# Side-chain replacements in a minibinder for bacterial CMP-N-acetylneuraminic acid synthetase

Target sequence: MKVLGVIVARGGSKGVPGKNLKLLNGLPLIRYSIDAAKNAKKLTDFLVSTDSNEIADFAKDSGALVPFVRPNDLANDVISPMYAVLHAKKMMESQGKEYDAILMLQPTAPFRMSDDIDGAISLLESTKADSVISVVDVGSYHPARMKYLEGDRLIDPPFCEAYENQRRQELKPMYIRNGAIYLTKNSILEGESFKGKDCRAWVMSWQRSVNIDTQEDFLYAEWLATRGLIN

Starting binder sequence: HGSGMTPSEQSSAGHILRQKFMVYLSAYNRLEDYAEENGLELTNKYNPDDPEYNELLDDALEAKKEADDYFDDIESR

The two are predicted to dock like this:
Amino acid sequence: MKVLGVIVARGGSKGVPGKNLKLLNGLPLIRYSIDAAKNAKKLTDFLVSTDSNEIADFAKDSGALVPFVRPNDLANDVISPMYAVLHAKKMMESQGKEYDAILMLQPTAPFRMSDDIDGAISLLESTKADSVISVVDVGSYHPARMKYLEGDRLIDPPFCEAYENQRRQELKPMYIRNGAIYLTKNSILEGESFKGKDCRAWVMSWQRSVNIDTQEDFLYAEWLATRGLIN
Amino acid sequence: HGSGMTPSEQSSAGHILRQKFMVYLSAYNRLEDYAEENGLELTNKYNPDDPEYNELLDDALEAKKEADDYFDDIESR
Repeated sequence: MKVLGVIVARGGSKGVPGKNLKLLNGLPLIRYSIDAAKNAKKLTDFLVSTDSNEIADFAKDSGALVPFVRPNDLANDVISPMYAVLHAKKMMESQGKEYDAILMLQPTAPFRMSDDIDGAISLLESTKADSVISVVDVGSYHPARMKYLEGDRLIDPPFCEAYENQRRQELKPMYIRNGAIYLTKNSILEGESFKGKDCRAWVMSWQRSVNIDTQEDFLYAEWLATRGLIN
Repeated sequence: HGSGMTPSEQSSAGHILRQKFMVYLSAYNRLEDYAEENGLELTNKYNPDDPEYNELLDDALEAKKEADDYFDDIESR
């Protein structure tokens, strides 16, 4: 199976300015995704899609391809990263490259490793599914205990616990997408879908599921890696 | 090495760990703000001339110990 990896890394960020190049445990955040892609054995090619010359230069120095500049209209706060992935796919196809599946990688999931990439590709191959998306167990955030508020009234949602204080071990396990892996057959992605109909899950641990959107997320990831804030 | 916990228990422990980290971060930020406002160098040593710095430092170090101890506990499960 021929798989193209697309690391999506725009220059702008409101939550953490310069996020993709900000150091996490001594390495720029994007470097973690570049190294994971570089070390993956089942990834055919990978590239960085960016609108930023600074990110492009760093990516090239780190051993990633940057064969084009991402158009500015695909590098803003409102456009789905799917369109950056579709653009990258079309640019590589115009260069005569053929792929069976496209893998989106987000630098905001720095602890997703090459084994997750290879595992997801193997799962797509063996199941002949439309897609593989990574997930993590929700733990104590299980939605069965969630309630709506209408004024001061506590209202059960349709998916609430079957009876009051139902033990968590009695609840059906639930998972949430962790943002680390979106692997999609090329034909499904052409229909502007990451999932398709037959979507399989790659389960990751909570430690490897850190996602960085805010400065607090960044500091938490740093602490997990180093256990230090005060020197 | 997590062999004694289910995936759900591991994720729940991770949520608690993150909460303890947030308490530590909050205490650290108060210490950092105080040091900046008073022209002090941020350090983990007591300042004999500034008891308020020392109290804020104790709060940060206590919160750090609680987060680190819980992390060690999770890793030992």

The site on the synthetase includes a strand and loop from Val136 to Tyr141, the strand residues Tyr175 and Val203, and a helical surface formed by Trp206 and the stretch from Glu216 to Arg227. Leu229 lies in the loop beyond. The binder has 77 residues, so every higher number belongs to the target.

All structures and binding effects here come from computation, not measurement. Each design is made from the running best, initially the starting binder.

## S12E and Y24F

In the binder's first helix, Ser12 hydrogen-bonds to the backbone of target Ser140, while Tyr24 rests against Trp223 and Leu229 and bonds to the latter's backbone. Do these replacements affect binding?

They seem to: predicted binding weakens greatly. Glu12 keeps the backbone bond and adds a salt bridge to Arg168, but Phe24 has no stable contact. Losing the tyrosine hydroxyl may loosen the hold near Leo229's loop, although neither replacement is tried alone.

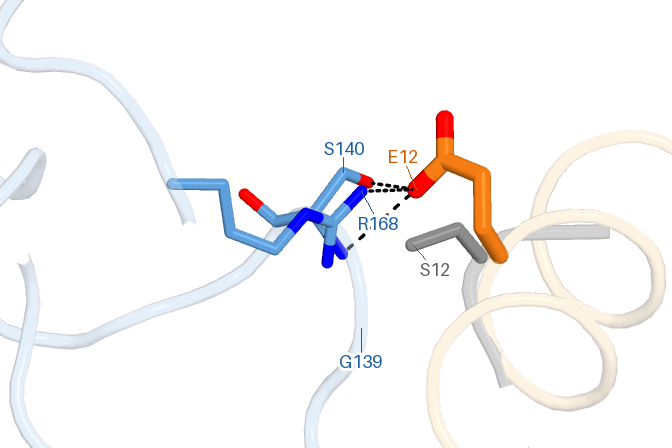
S12E with target Gly139, Ser140 and Arg168, showing the old side chain in gray, the new in orange and target residues in blue. Dashes in these pictures mark polar contacts in a single prediction; some don't hold up in repeat predictions, and the text doesn't count them.

## L25I, I74F and E75D

Binder Leu25 touches target Glu216 and Leu219. In the second helix, Ile74 meets Trp206 and Glu75 pairs with Arg227. Is binding weaker or stronger with these replacements?

Weaker, the prediction says. Phe74 reaches both Trp206 and Leu229, but Ile25 loses Glu216 and Asp75 loses the salt bridge. Aspartate's shorter reach and isoleucine's different branching may both contribute.

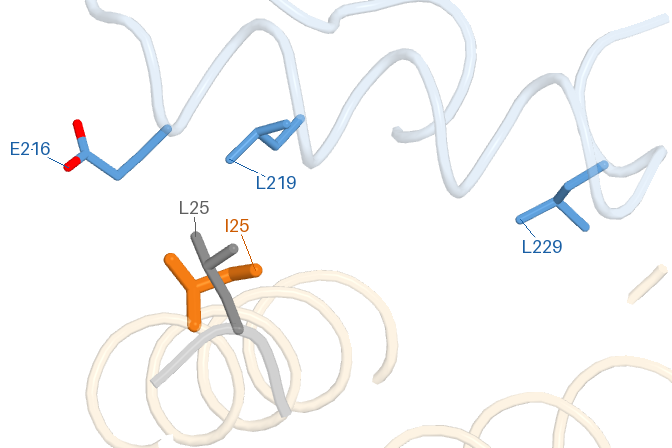
L25I with target Glu216, Leu219 and Leu229.

## S8G, L17A and A60E

Binder Leu17 lies against target Trp206 and Trp223. Ser8 only grazes Asp137, Gly139 and Arg168, as Ala60 does Ile230. Are these replacements good or bad for binding?

Bad, as modelled. Gly8 makes a backbone hydrogen bond to Asp137, Glu60 finds no lasting partner, and Ala17 hardly reaches the tryptophans. A likely cost is the loss of leucine's nonpolar cover over their rings.

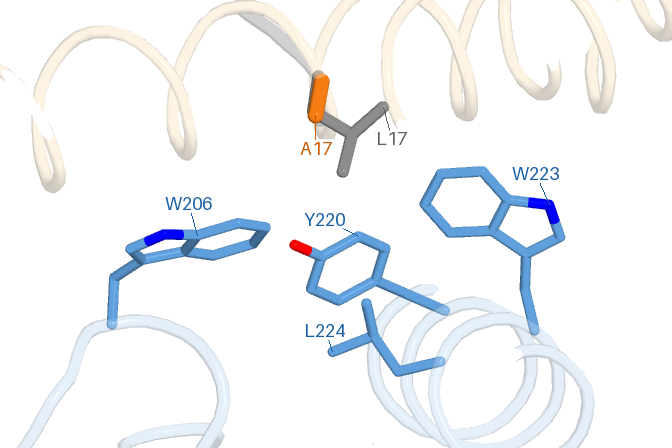
L17A with target Trp206, Tyr220, Trp223 and Leu224.

## H15L and Q19F

Binder His15 hydrogen-bonds to the backbone of target Val138 and leans on Tyr141, which Gln19 brushes. Would this design bind any differently from the running best?

Yes, it is predicted to bind more weakly. Leu15 touches Ser140 and Tyr141, but its side chain cannot hydrogen-bond, and Phe19 makes no consistent contact. This loop probably prefers a polar partner for its backbone.

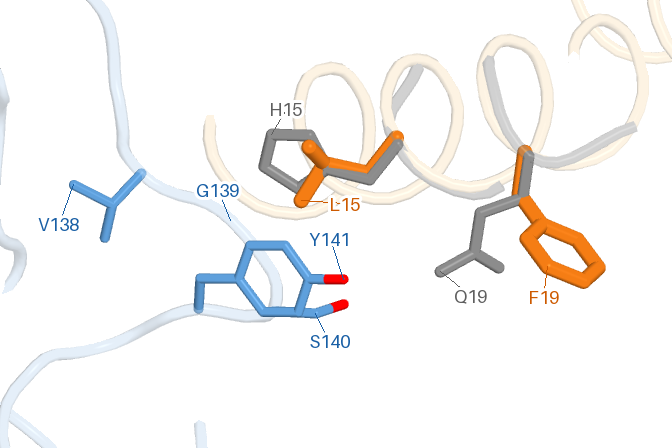
H15L and Q19F with target Val138, Gly139, Ser140 and Tyr141.

## Q10L, S11Q and D68Q

Binder Gln10 makes a backbone hydrogen bond to target Trp206, and Ser11 sits against Asp137, bonding to its backbone. Asp68 lightly touches Trp223 and Arg227. Do these replacements reduce the binder's hold?

Yes, the computed hold is greatly reduced. No reliable bound arrangement emerges, so contacts cannot explain the loss. One possibility is that glutamine is too large for serine's place.

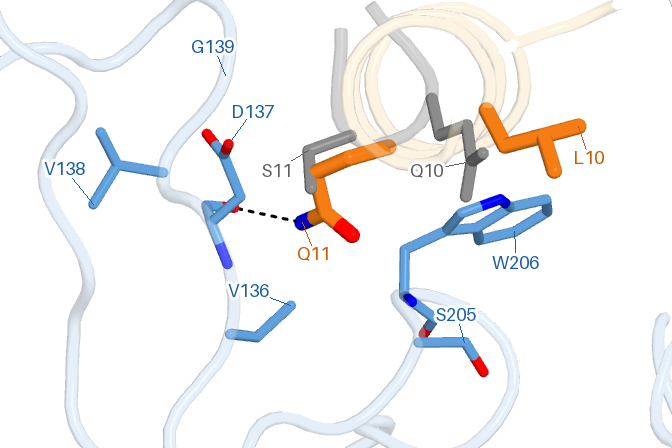
S11Q and Q10L with target Val136 to Gly139, Ser205 and Trp206.

## R18S and F21Y

Binder Arg18 forms a salt bridge with target Asp217 and lies along Tyr220. Phe21 nestles among Leu219, Tyr220, Trp223 and Leu229. Would these replacements make the binder better?

Probably not; predicted binding looks far worse, and the binder cannot be placed with confidence. A hydroxyl may be costly in Phe21's nonpolar surroundings, and serine probably leaves Tyr220 less covered.

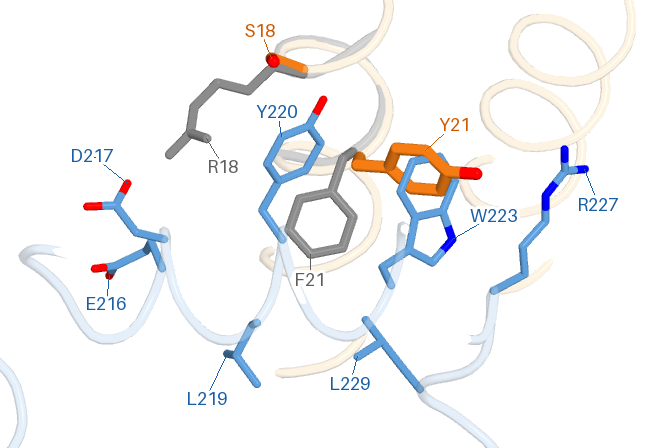
F21Y and R18S laid onto the earlier design's pose, with target residues including Asp217, Leu219, Tyr220 and Trp223.

## L31Y and F71V

Binder Leu31 skims target Ile230, while Phe71, in the second helix, presses against Trp223, Leu224 and Arg227. Does this pair of replacements affect binding?

It seems to: predicted binding improves, and both are carried into the new running best. Tyr31 has no settled contact, while Val71 touches Trp223, Arg227 and Leu229. Binder Asp68 gains a salt bridge to Arg227, and Met22 reaches Tyr220. Target Leu229 trades its packing against the first helix for the second. The smaller valine may let this region settle better, though its effect is not isolated.

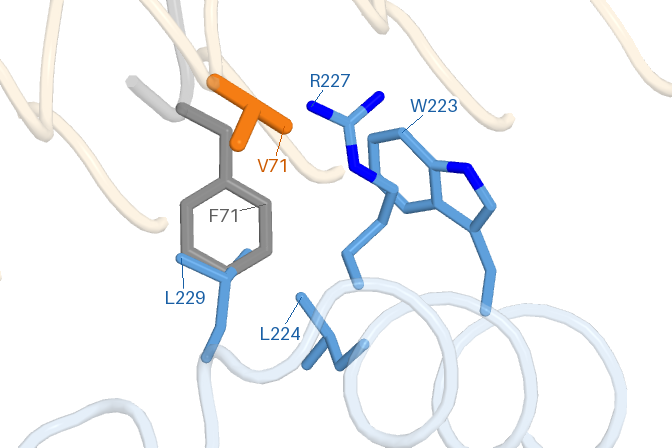
F71V with target Trp223, Leu224, Arg227 and Leu229.

## L17E and K64N

Binder Leu17 still covers target Trp206 and Trp223, and Lys64 just reaches Trp223. Is this design weaker or stronger?

Much weaker, by prediction. Glu17 hydrogen-bonds to Gln207 and Tyr220 and keeps Trp223, but both it and binder Gln10 lose Trp206. Asn64 stays marginal. Together with the alanine design, this suggests that position 17 needs nonpolar bulk, and that new hydrogen bonds do not repay burying a charge.

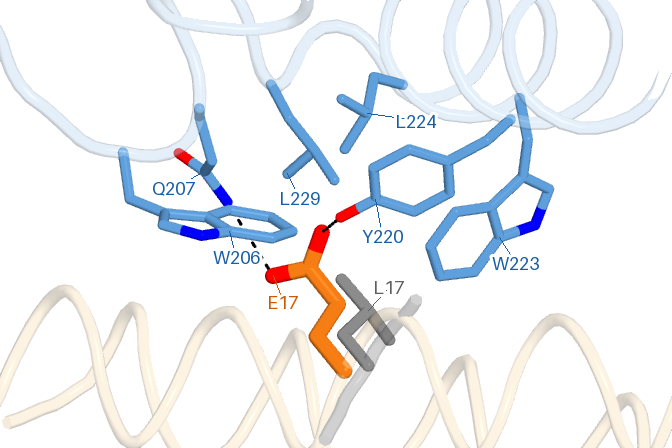
L17E with target residues including Trp206, Gln207, Tyr220 and Trp223.

## R18E and K64Y

Binder Arg18 pairs with target Asp217 and rests on Tyr220, while Lys64 sits at the edge of Trp223. Are these replacements good or bad for binding?

Neither: computed binding is about the same, and the running best stands. Glu18 keeps Tyr220 but puts a negative charge near Asp217. Tyr64 lies against Trp223 and hydrogen-bonds to it. That gain may offset the repulsion, or the salt bridge may matter little.

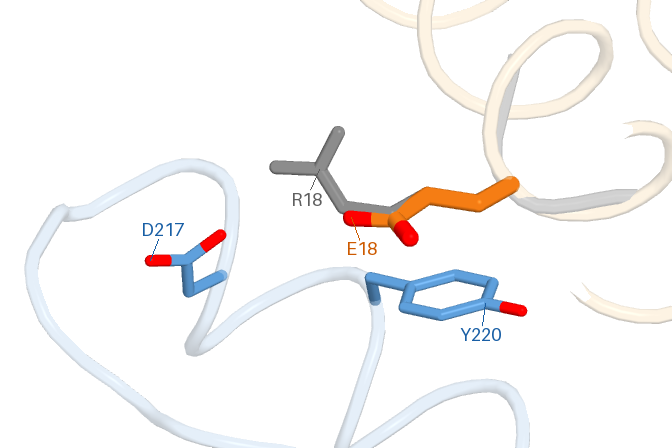
R18E with target Asp217 and Tyr220.

## P7R, H15N and E75Q

In the running best, Pro7 grazes target Asp137, His15 bonds to the Val138 backbone and touches Tyr141, and Glu75 meets Leu229. Would these replacements leave it binding any differently?

Yes, more strongly in the prediction, and all three join the running best. Arg7 lies against Asp137 and Val203, and neighboring Ser8 gains a hydrogen bond to Asp137. Asn15 keeps histidine's contacts and adds a bond to Ser140, while Gln75 stays on Leu229. The richer polar network plausibly helps, but no single replacement can take the credit.

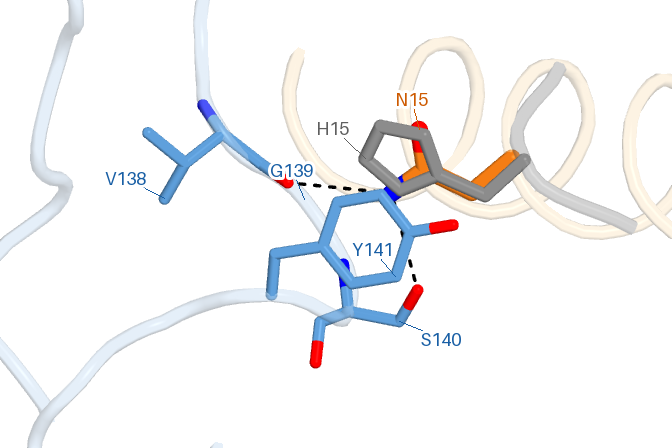
H15N with target Val138, Gly139, Ser140 and Tyr141.

## L17M, R18Y and V71F

Binder Leu17 touches both target tryptophans, Arg18 engages Asp217 and Tyr220, and Val71 meets Trp223, Arg227 and Leu229. Do these replacements loosen the hold?

Yes, the predicted hold drops sharply. The new residues keep those partners, though Tyr18 swaps the salt bridge for a hydrogen bond, and Met17 adds Tyr220. Binder Ser8, Ser12 and Met22 lose contacts, so the changed packing may shift the first helix.

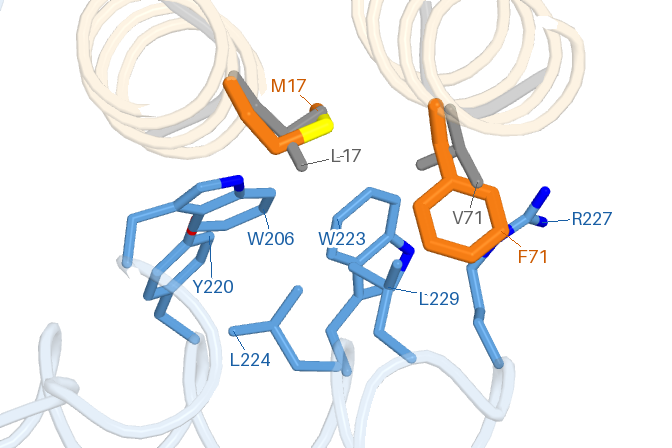
L17M and V71F with target Trp206, Tyr220, Trp223, Leu224, Arg227 and Leu229.

## N15H, F21L and Q75N

Binder Asn15 bonds to target Val138 and Ser140, Phe21 fits against Leu219, Tyr220 and Trp223, and Gln75 touches Leu229. Would these replacements improve the binder?

Probably not; modelled binding looks far worse, with no dependable placement on the target. Since earlier designs accommodate His15, suspicion falls more on losing the aromatic ring at position 21, though this remains an inference.

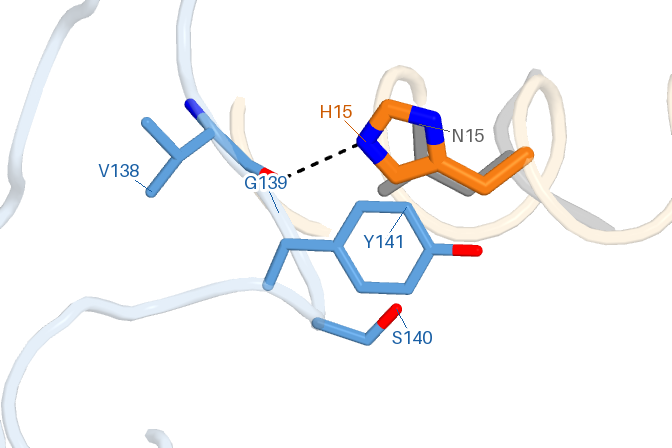
N15H with target Val138, Gly139, Ser140 and Tyr141.

## S11H and N15D

Binder Ser11 bonds to the backbone of target Asp137, while Asn15 engages Val138, Ser140 and Tyr141. Does replacing them affect binding?

It seems to: computed binding weakens greatly. His11 bonds to Asp137 but no longer to its backbone, and Asp15 holds only Ser140. Binder Arg7 and Ser8 also lose their contacts. A bulky ring and a negative charge near Asp137 may each disturb this network.

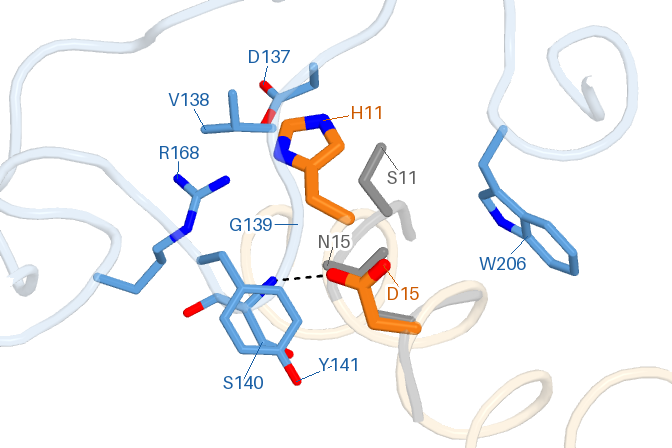
S11H and N15D with target Asp137 to Tyr141, Arg168 and Trp206.

## R7H, S12L and D68E

Binder Arg7 touches target Asp137 and Val203, and Ser12 bonds to the Ser140 backbone. Asp68 hydrogen-bonds to Trp223 and pairs with Arg227. Is binding weaker or stronger after these replacements?

Far weaker, as predicted. His7 keeps only Val203, and Leu12 touches Ser140 without the hydrogen bond. Glu68 preserves aspartate's interactions, so the polar losses in the first helix seem the likelier cause.

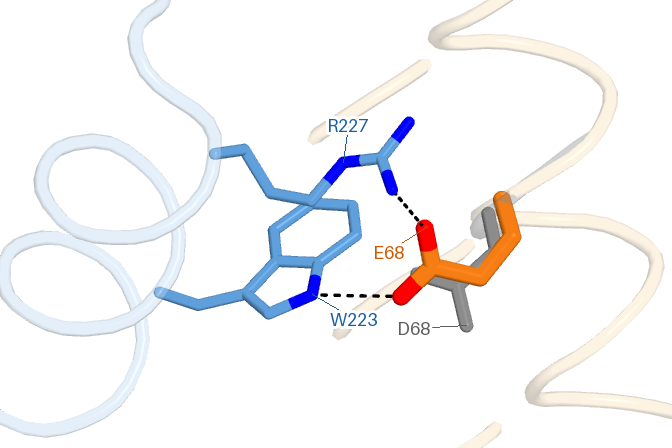
D68E with target Trp223 and Arg227.

## R7E, F21I and L25F

Binder Arg7 lies against target Asp137 and Val203, Phe21 against Leu219, Tyr220 and Trp223, and Leu25 against Glu216 and Leu219. Are these replacements good or bad for binding?

Very bad, in the prediction. Glu7 exchanges its partners for a hydrogen bond to Tyr175, perhaps repelled by Asp137. Ile21 loses Leu219, and Phe25 trades Glu216 for Trp223. The second helix also loses contacts with Trp223 and Arg227, suggesting that the reshaped center fits poorly.

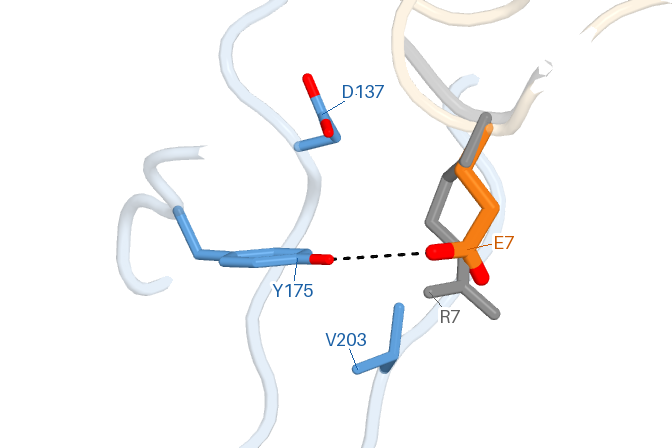
R7E with target Asp137, Tyr175 and Val203.

## N15Q, D68Q and Q75M

Binder Asn15 bonds to target Val138 and Ser140, Asp68 engages Trp223 and Arg227, and Gln75 touches Leu229. Would this design bind differently from the running best?

Yes, it is expected to bind much more weakly. Gln15 still bonds to the loop and Met75 keeps Leu229, but neutral Gln68 only brushes Arg227. Losing aspartate's interactions may matter, and the longer Gln15 may displace the first helix, where Arg7, Ser12 and Leu17 lose some packing.

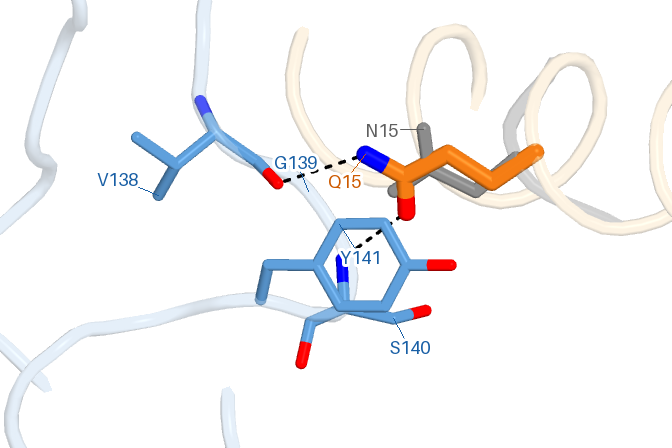
N15Q with target Val138, Gly139, Ser140 and Tyr141.

## What this target wants from a binder

The best design overall carries P7R, H15N, L31Y, F71V and E75Q. It is predicted to bind better than the start, with a confidently modelled interface.

Final sequence: HGSGMTRSEQSSAGNILRQKFMVYLSAYNRYEDYAEENGLELTNKYNPDDPEYNELLDDALEAKKEADDYVDDIQSR

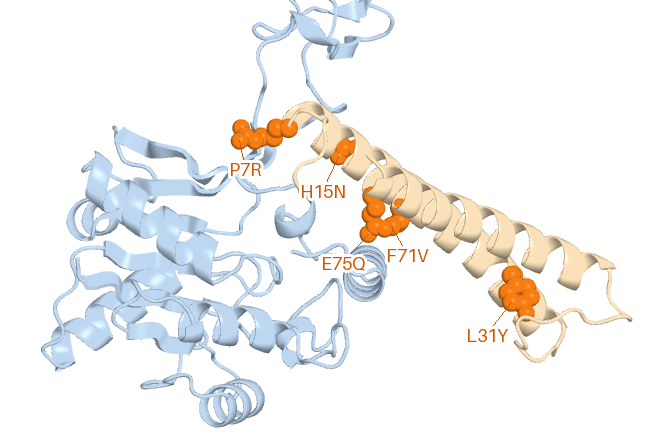
The whole final complex, with the target pale blue, the binder pale orange and side chains that differ from the start as orange spheres.

The predictions favor a nonpolar center on the binder's first helix: Leu17 against target Trp206 and Trp223, Phe21 against Leu219, Tyr220 and Trp223, and Met22 and Leu25 alongside. Arg18 pairs with Asp217, although reversing its charge is tolerated together with K64Y.

Along target Asp137 to Tyr141, they favor compact hydrogen-bonding side chains, namely Ser11, Ser12 and Asn15, with Arg7 beside the acidic Asp137. On the second helix, they favor acids at positions 68 and 72 for target Arg227, a modest nonpolar residue such as Val71, and Gln75 against Leu229.

Because the replacements come in groups, each preference is tentative. The predictions argue against shrinking or charging position 17, replacing Phe21, enlarging the serines at 11 and 12, putting a nonpolar or acidic residue at 15, and neutralizing Asp68.